Substitutions in a minibinder against CheW

The target is the purine-binding chemotaxis protein CheW from Clostridia bacterium.

Target sequence: MEQFVVFKLGQEEYGLDILKVQEIIRPFKPVKLPNSPDYVLGIIDLREEIIPIIDLKRFLNLGSLAETEETRIIVLKQNEHALGILVDEVEEVLRIDQQKITSSGDFEHNLNKEFIYGIAKVEGRLIVLLDLATVI

Starting binder sequence: RPLTNAETLDQVKAALDRLREEYAGSGISDEDIFRKAVDEVPIPDELRQRLYDLGDRLLSDGYTPDKDLMILVAAALENQ

Here is the predicted structure of the unmutated complex.
């Protein structure tokens, strides 16, 4: 049984393993990096840790993010590496039984599966579960 | 009987919302208000200290709104 932070990109719901989430913060302006990909917004200094920030929506080819009062940075951490992802809104922590998760292999013909852990259907909600370990 | 994690989360959230309003304009720090909220909930001392440490870290610089803090409190309750 696993827990996920559920968040939005546009109107669609996504999830990340809660164990990868270090914190969730309001956005502040990153320092831009020259010649970086367009999804790389820059870096921030968070309590003496330098963290790259990406626009997750652009990274996944889902359009552009328009910043609102609900916009958040989710700080992910794995081992010694951290990554901030800019998202449209963070909803909740949700426990999802593994048996309700359809692996990305079952949808592989129609999805960019490199970053998709699986798809969950919970109480009429369709949640795309991401695995961003290769990006952190 | 001990509270479930869901009951604990609800009580911390309700206490925090009320205390934010009660201490508005008082000059009391965000982290101290959170500690007061945690103090109102009947939890073991080990869990209480972990929640103190979480709030002290996340509320010290104003980057973590209460809504997002409560998401991380929920995660801490599951990992006790």
């Amino acid at each position: 049984m696993e827990q996920f932070v559920v968040f939005k990109l546009g109107q669609e719901e996504y999830g990340l393993d809660i164990l990868k989430v270090q914190e969730i913060i309001r956005p502040f302006k990153p320092v831009k990096l020259p010649n970086s990909p367009d999804y790389v917004l820059g870096i921030i200094d968070l309590r003496e840790e330098i963290i790259p920030i990406i626009d997750l929506k652009r990274f996944l080819n889902l359009g552009s993010l328009a910043e609102t009062e609900e916009t958040r940075i989710i700080v992910l951490k794995q081992n010694e590496h951290a990554l901030g992802i800019l998202v449209d809104e963070v909803e909740e922590v949700l426990r999802i039984d593994q048996q309700k998760i359809t692996s990305s292999g079952d949808f592989e013909h129609n999805l960019n599966k490199e970053f998709i852990y699986g798809i969950a259907k919970v109480e009429g909600r369709l949640i795309v579960l991401l695995d961003l370990a290769t990006v952190i | 009987r001990p509270l479930t994690n869901a009951e604990t989360l609800d009580q911390v959230k309700a206490a925090l919302d009320r205390l934010r309003e009660e201490y508005a304009g008082s000059g009391i720090s965000d982290e101290d208000i959170f500690r007061k909220a945690v103090d109102e909930v009947p939890i073991p001392d080990e869990l209480r200290q972990r929640l103190y440490d979480l709030g002290d870290r996340l509320l010290s610089d104003g980057y973590t709104p209460d809504k997002d803090l409560m998401i991380l409190v929920a995660a801490a309750l599951e990992n006790q």

Binding was never measured, and every structure and effect described here is a computed prediction.

1. What impact do D61E and A75Y together have on this binder's predicted binding strength? It decreases. In the parent sequence, loop residue D61 forms a salt bridge with target R47, and A75 in helix 4 rests against target I18. The variant cannot be placed reliably on the target. A longer acid may misalign the bridge, or tyrosine may crowd the space alanine fills, but the effects cannot be separated.

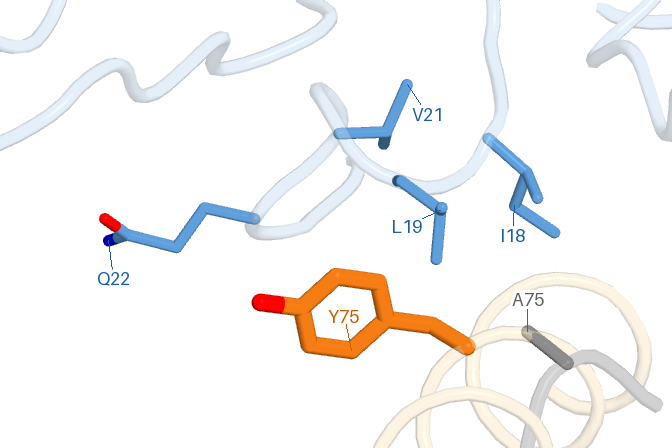
A75Y near target I18, L19, V21 and Q22, with the old side chain gray, the new one orange and target residues blue. Throughout, dashed lines are the polar contacts of just the one model drawn; the text counts only contacts that most of the models share.

2. Suppose L58F and L72A are introduced: what happens to predicted binding? It drops. Both binder leucines, in helices 3 and 4 respectively, lie against target E23. With one enlarged and the other trimmed, no dependable complex emerges. Either change could spoil the fit around that glutamate.

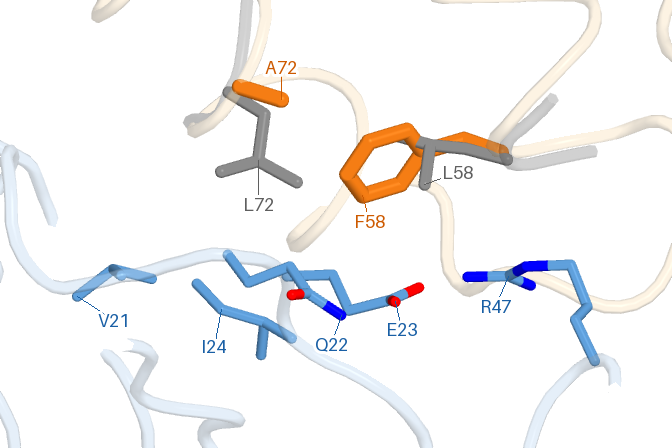
L58F and L72A, laid onto the parent's pose, near target V21 to I24 and R47.

3. Could T64Y weaken the predicted interaction with the target? That is unlikely, as it stays similar. The loop threonine only grazes target I24 and I25, whereas tyrosine hydrogen-bonds to the I24 backbone. Binder K67 also gains a salt bridge to target E89, and binder E78 reaches target I18. However, binder D61 loses its bridge to target R47, and binder Y63 loses its contact with target I25 and its backbone bond to R26. Gains and losses appear to cancel, and the parent sequence is kept.

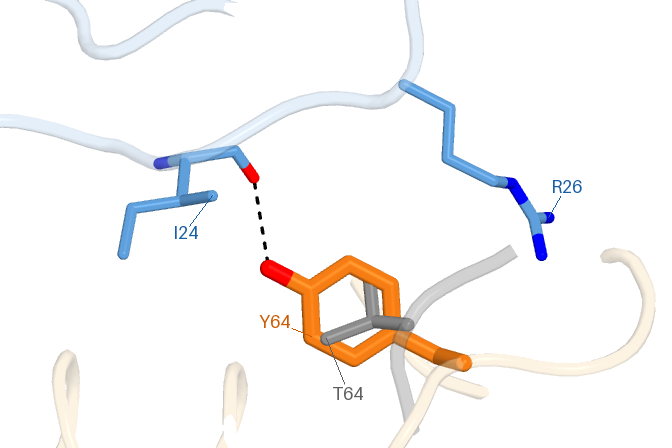
T64Y near target I24 and R26, with the old binder laid onto the new pose.

4. Does the D61G, E78I variant show enhanced predicted affinity over the parent sequence? No, it is diminished. Binder D61 pairs with target R47, while E78 in helix 4 touches target Q3 and pairs with R95. Neither replacement can form a salt bridge, and the design has no trustworthy placement. Losing these charges is a plausible cause, though the share of each is unknown.

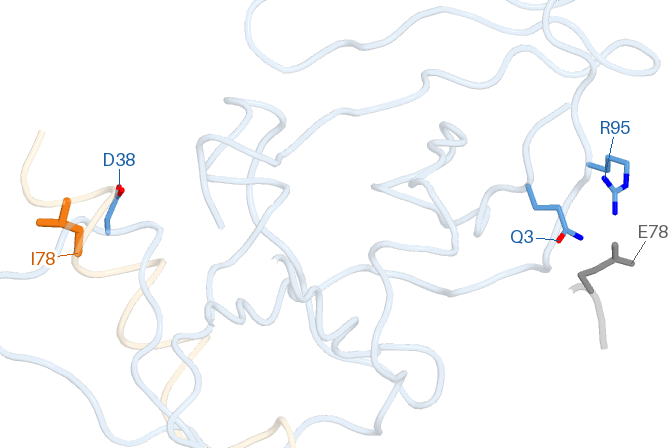
E78I, laid onto the parent's pose, with target Q3, D38 and R95.

5. How does Y63R alter the modelled interaction between binder and target? It is enhanced. Like tyrosine, arginine at this loop position lies against target I25 and F28 and makes a backbone-to-backbone hydrogen bond with R26. Its long stem can cover a nonpolar surface much as a ring does. Elsewhere, binder K67 gains a bridge to target E89, and binder I71 loses contact with target I24. The unchanged local contacts do not explain the gain. Y63R joins the parent sequence.

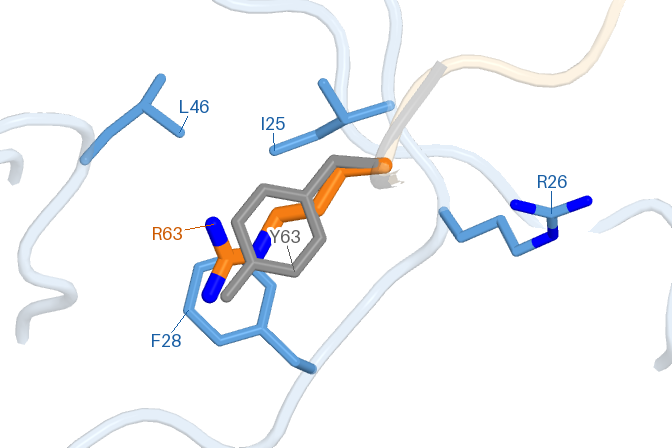
Y63R beside target I25, R26, F28 and L46.

6. What is the impact of K67R on predicted binding strength? It decreases sharply. Binder K67, in helix 4, forms salt bridges with target E70 and E89 and hydrogen-bonds to the V90 backbone. Arginine keeps the charge, yet the binder no longer settles convincingly on the target. This suggests that lysine's compact amino group suits the site better than a broad, flat guanidinium group.

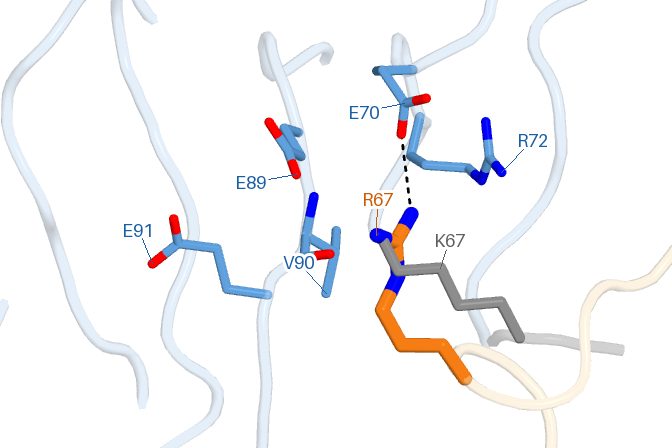
K67R with target E70, R72, E89, V90 and E91.

7. If G62A and L72F are introduced, what happens to predicted binding? It falls steeply. The backbone of binder G62 hydrogen-bonds to target R26, and binder L72 leans on target E23. The variant's position is uncertain. Alanine may restrict a turn that glycine allows, or phenylalanine may be too bulky, and this pair cannot distinguish the two.

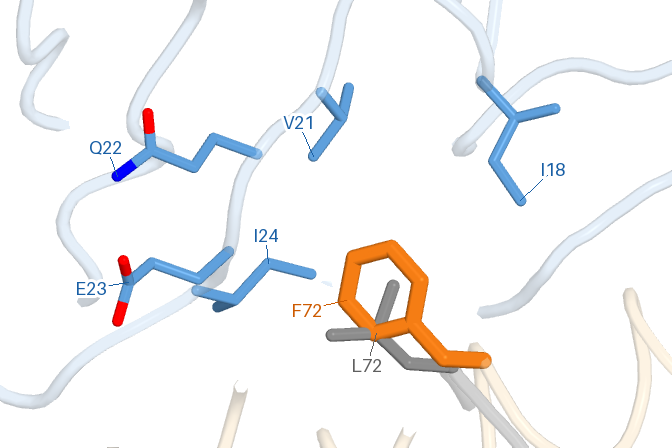
L72F near target I18 and V21 to I24.

8. Could R63F weaken the predicted interaction? Yes, it likely weakens it greatly. Binder R63 covers target I25 and F28 and shares a backbone bond with R26, but phenylalanine yields no reliable complex. Since the starting tyrosine made those same contacts, a ring is probably not the problem in itself. Tyrosine and arginine both end in polar groups, which may matter here.

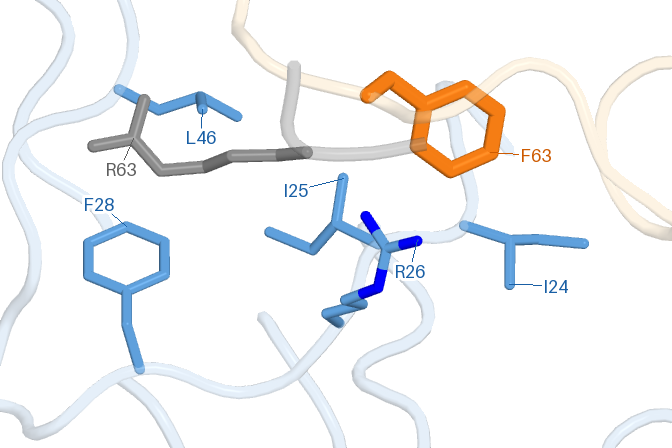
R63F, laid onto the parent's pose, near target I24, I25, R26, F28 and L46.

9. Does the E78H variant show enhanced predicted affinity over the parent sequence? No, it is greatly diminished. Binder E78 touches target Q3 and forms a salt bridge with R95. Histidine has no negative charge to offer that arginine, and the binder's placement becomes doubtful. Because this substitution stands alone, it supports a real role for the glutamate.

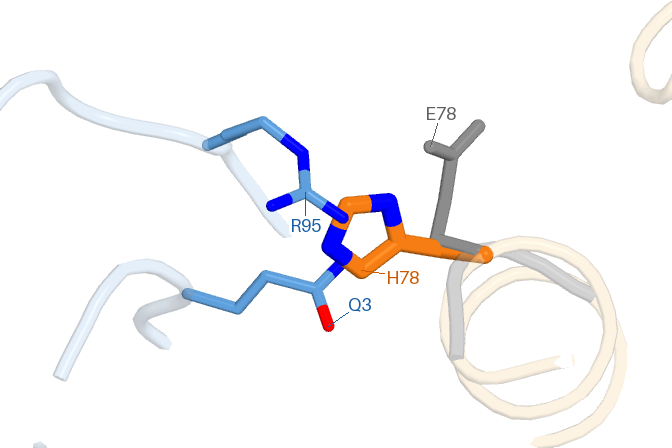
E78H, laid onto the parent's pose, with target Q3 and R95.

10. How do T64K and P65E together alter the modelled interaction? It is strongly diminished. In the binder's loop, T64 brushes target I24, I25 and R26, while P65 rests on R26. No credible arrangement is found for the variant. Lysine may be unwelcome near the target's arginine, or removing proline may loosen the loop, but neither substitution is tested alone.

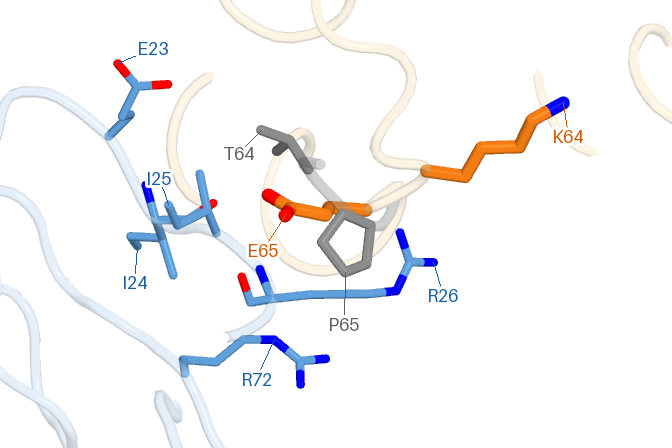
T64K and P65E, laid onto the parent's pose, near target E23 to R26 and R72.

11. What impact do K67R and D68K have on predicted binding strength? It decreases sharply. Binder K67 engages target E70, E89 and the V90 backbone, while its neighbor D68 touches target I24 and pairs with R72. The variant has no well-defined docking position. Lysine at 68 would be expected to repel target R72, but K67R was already very damaging alone, so the added cost is unknown.

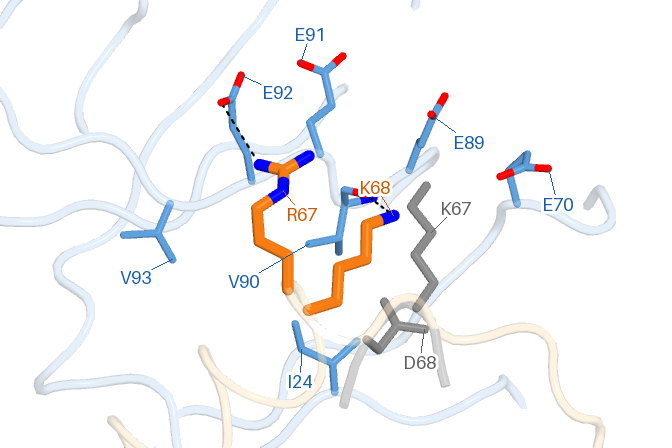
K67R and D68K with target I24, E70 and E89 to V93.

12. Suppose A75R and E78D are introduced: what happens to predicted binding? It drops a long way. Binder A75 sits against target I18, and binder E78 reaches target Q3 and R95. The modelled complex becomes unreliable. Arginine may be too large for position 75, as tyrosine may have been, or aspartate may keep the charge at 78 without the necessary reach.

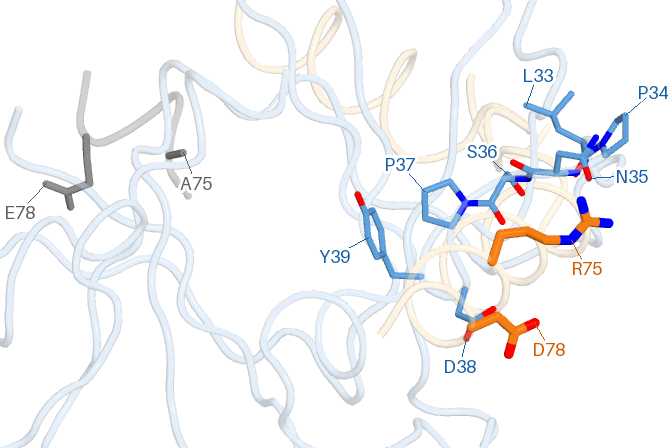
A75R and E78D, laid onto the parent's pose, with target L33 to Y39.

13. Could G62W weaken the predicted interaction? Yes, it likely weakens it severely. Binder G62 bonds to target R26 through its backbone, and with tryptophan there the binder finds no secure position. Together with the earlier design containing G62A, this suggests that the loop needs glycine's flexibility or its lack of a side chain.

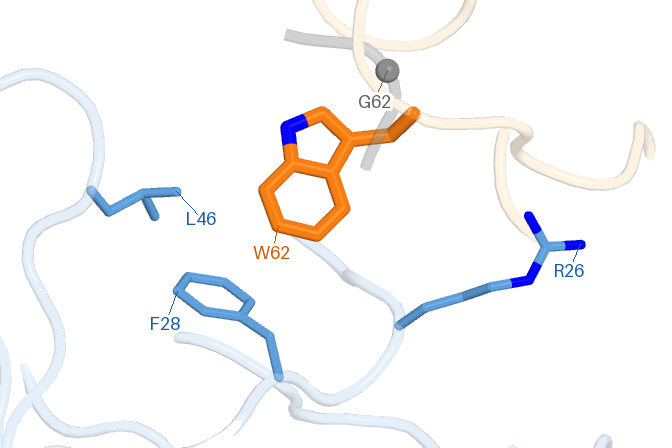
G62W near target R26, F28 and L46.

14. Does the P65D, N79R variant show enhanced predicted affinity over the parent sequence? Yes, it is enhanced. Binder D65 keeps proline's contact with target R26 and adds salt bridges to R26 and R72. At the end of helix 4, N79 only skimmed target Q3, whereas R79 lies against target L19 and hydrogen-bonds to the backbone of I18, L19 and V21. Arginine is well suited to reaching backbone carbonyls. These gains seem to outweigh the loss of binder K67's bridge to target E89, although neither substitution can be credited alone. Both are carried forward.

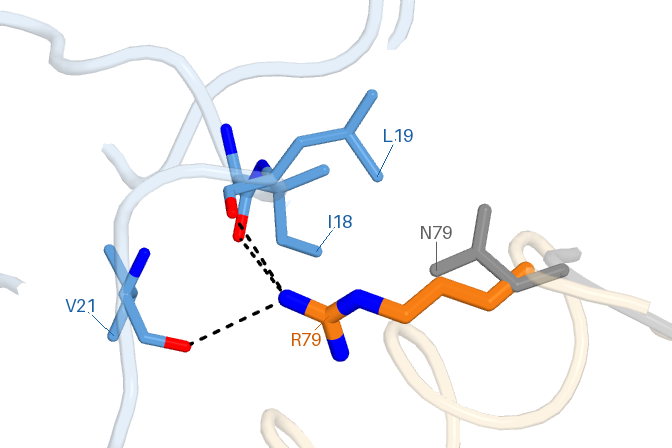
N79R beside target I18, L19 and V21, with the old binder laid onto the new pose.

15. How does A14E alter the modelled interaction? It is enhanced. Position 14 lies in helix 1 of the binder, and neither alanine nor glutamate makes lasting contact with the target. Elsewhere, binder L72 begins to touch target Q22. The effect is presumably indirect, and the contacts do little to explain it. A14E enters the parent sequence.

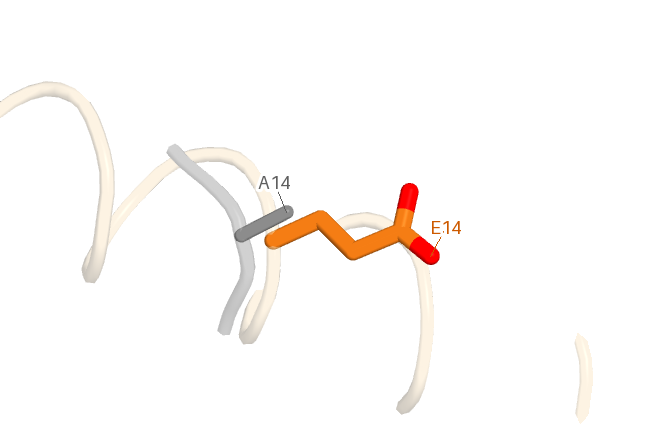
A14E, with no target residue close enough to be drawn.

16. What impact do N5D and L58N have on predicted binding strength? It increases. Binder position 5, in helix 1, has no persistent target contact before or after. L58 rested on target E23, while N58 only brushes Q22 and E23. Binder T64 gains a hydrogen bond to the target's I24 backbone, and binder I71 and A74 gain contact with target V5 and V93 respectively. Binder L72 lets go of target V21 and Q22. A small repositioning may favor the nonpolar patch, but which substitution drives it is unclear. Both are kept.

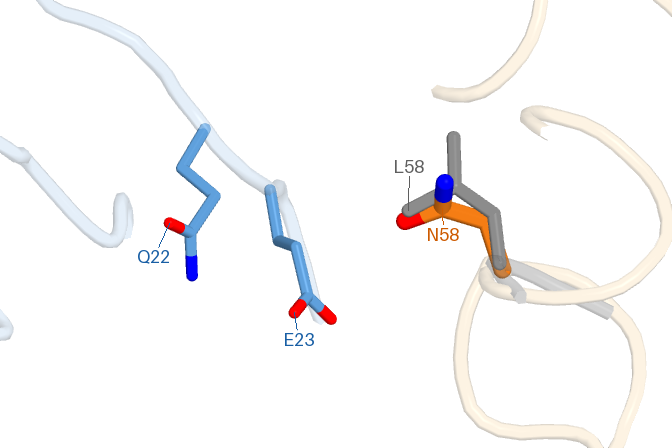
L58N near target Q22 and E23.

17. If I71T and A74I are introduced, what happens to predicted binding? It decreases. In helix 4, I71 touches target V5, I24 and V93, and the smaller, more polar threonine loses V5. I74 keeps alanine's contact with V93 and adds target I18. Binder R57 gains a backbone hydrogen bond to target R47, but binder K67, L72 and E78 lose their packing against target E91, I24 and Q3 respectively. Poorer filling at 71 or extra bulk at 74 could be unseating the helix. The parent sequence stays.

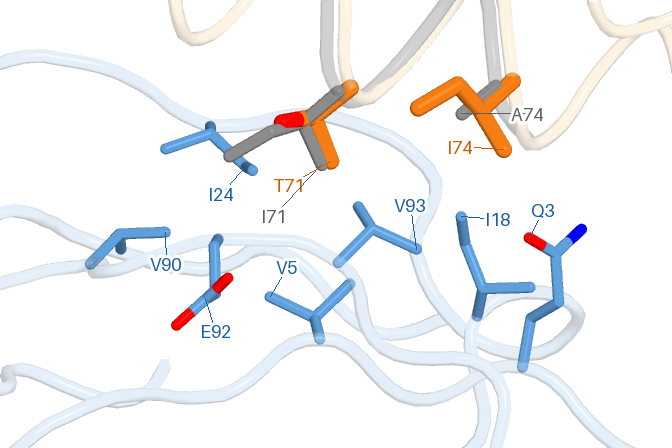
I71T and A74I with target Q3, V5, I18, I24, V90, E92 and V93.

18. Could I71M weaken the predicted interaction? Yes, it likely weakens it greatly. Methionine keeps target I24 and V93 and spreads onto V90, E91 and E92, but loses V5. Binder R57 gains a backbone bond to target R47, and binder D65 touches and pairs with target R26. Meanwhile, binder K67 and L72 again lose their packing against target E91 and I24. As with threonine, V5 is left uncovered, suggesting that isoleucine's branched, nonpolar shape matters more than wider reach.

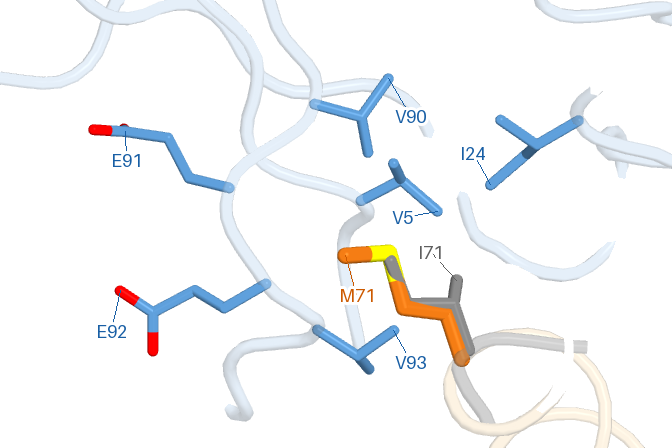
I71M with target V5, I24 and V90 to V93.

The best design overall is number 16, which carries N5D, A14E, L58N, Y63R, P65D and N79R. Its modelled interface is confident, and it is predicted to bind far better than the starting binder.

Final binder sequence: RPLTDAETLDQVKEALDRLREEYAGSGISDEDIFRKAVDEVPIPDELRQRLYDLGDRNLSDGRTDDKDLMILVAAALERQ

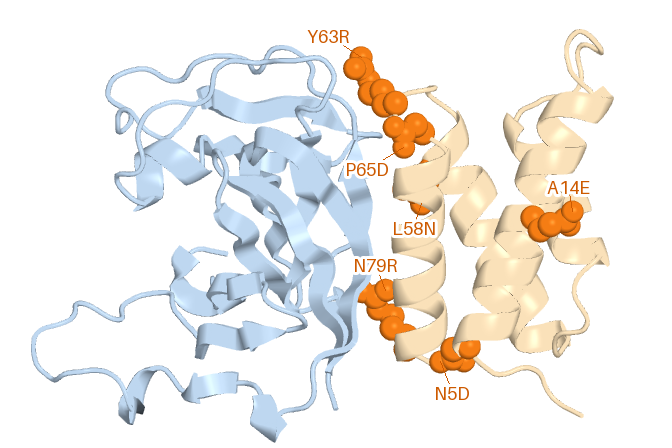
The final complex, with the target pale blue, the binder pale orange and side chains that differ from the start as orange spheres.

The predictions favor a binder that lays helix 4 across the target's nonpolar V5, I18, I24 and V93. Isoleucine suits binder position 71, with leucine at 72 against target E23 and I24, and alanines at 74 and 75. Designs with larger side chains at these last three positions fare worse, though always alongside another substitution.

Around that patch, the predictions favor matched charges and backbone hydrogen bonds. Binder D61 pairs with target R47, D65 and D68 with R72, E78 with R95, and R57 with E23. Lysine at binder position 67 bonds to the backbone of target V90 and E91, and arginine at 79 to that of L19 and V21. In the binder's loop, G62, R63 and T64 follow the target's backbone at I24 and R26, with R63 also covering I25 and F28.

The clearest things to avoid, each predicted to be very costly alone, are tryptophan at binder position 62, phenylalanine at 63, arginine at 67, methionine at 71 and histidine at 78. Even a substitution that preserves charge or nonpolar character can be disfavored when it changes the side chain's shape.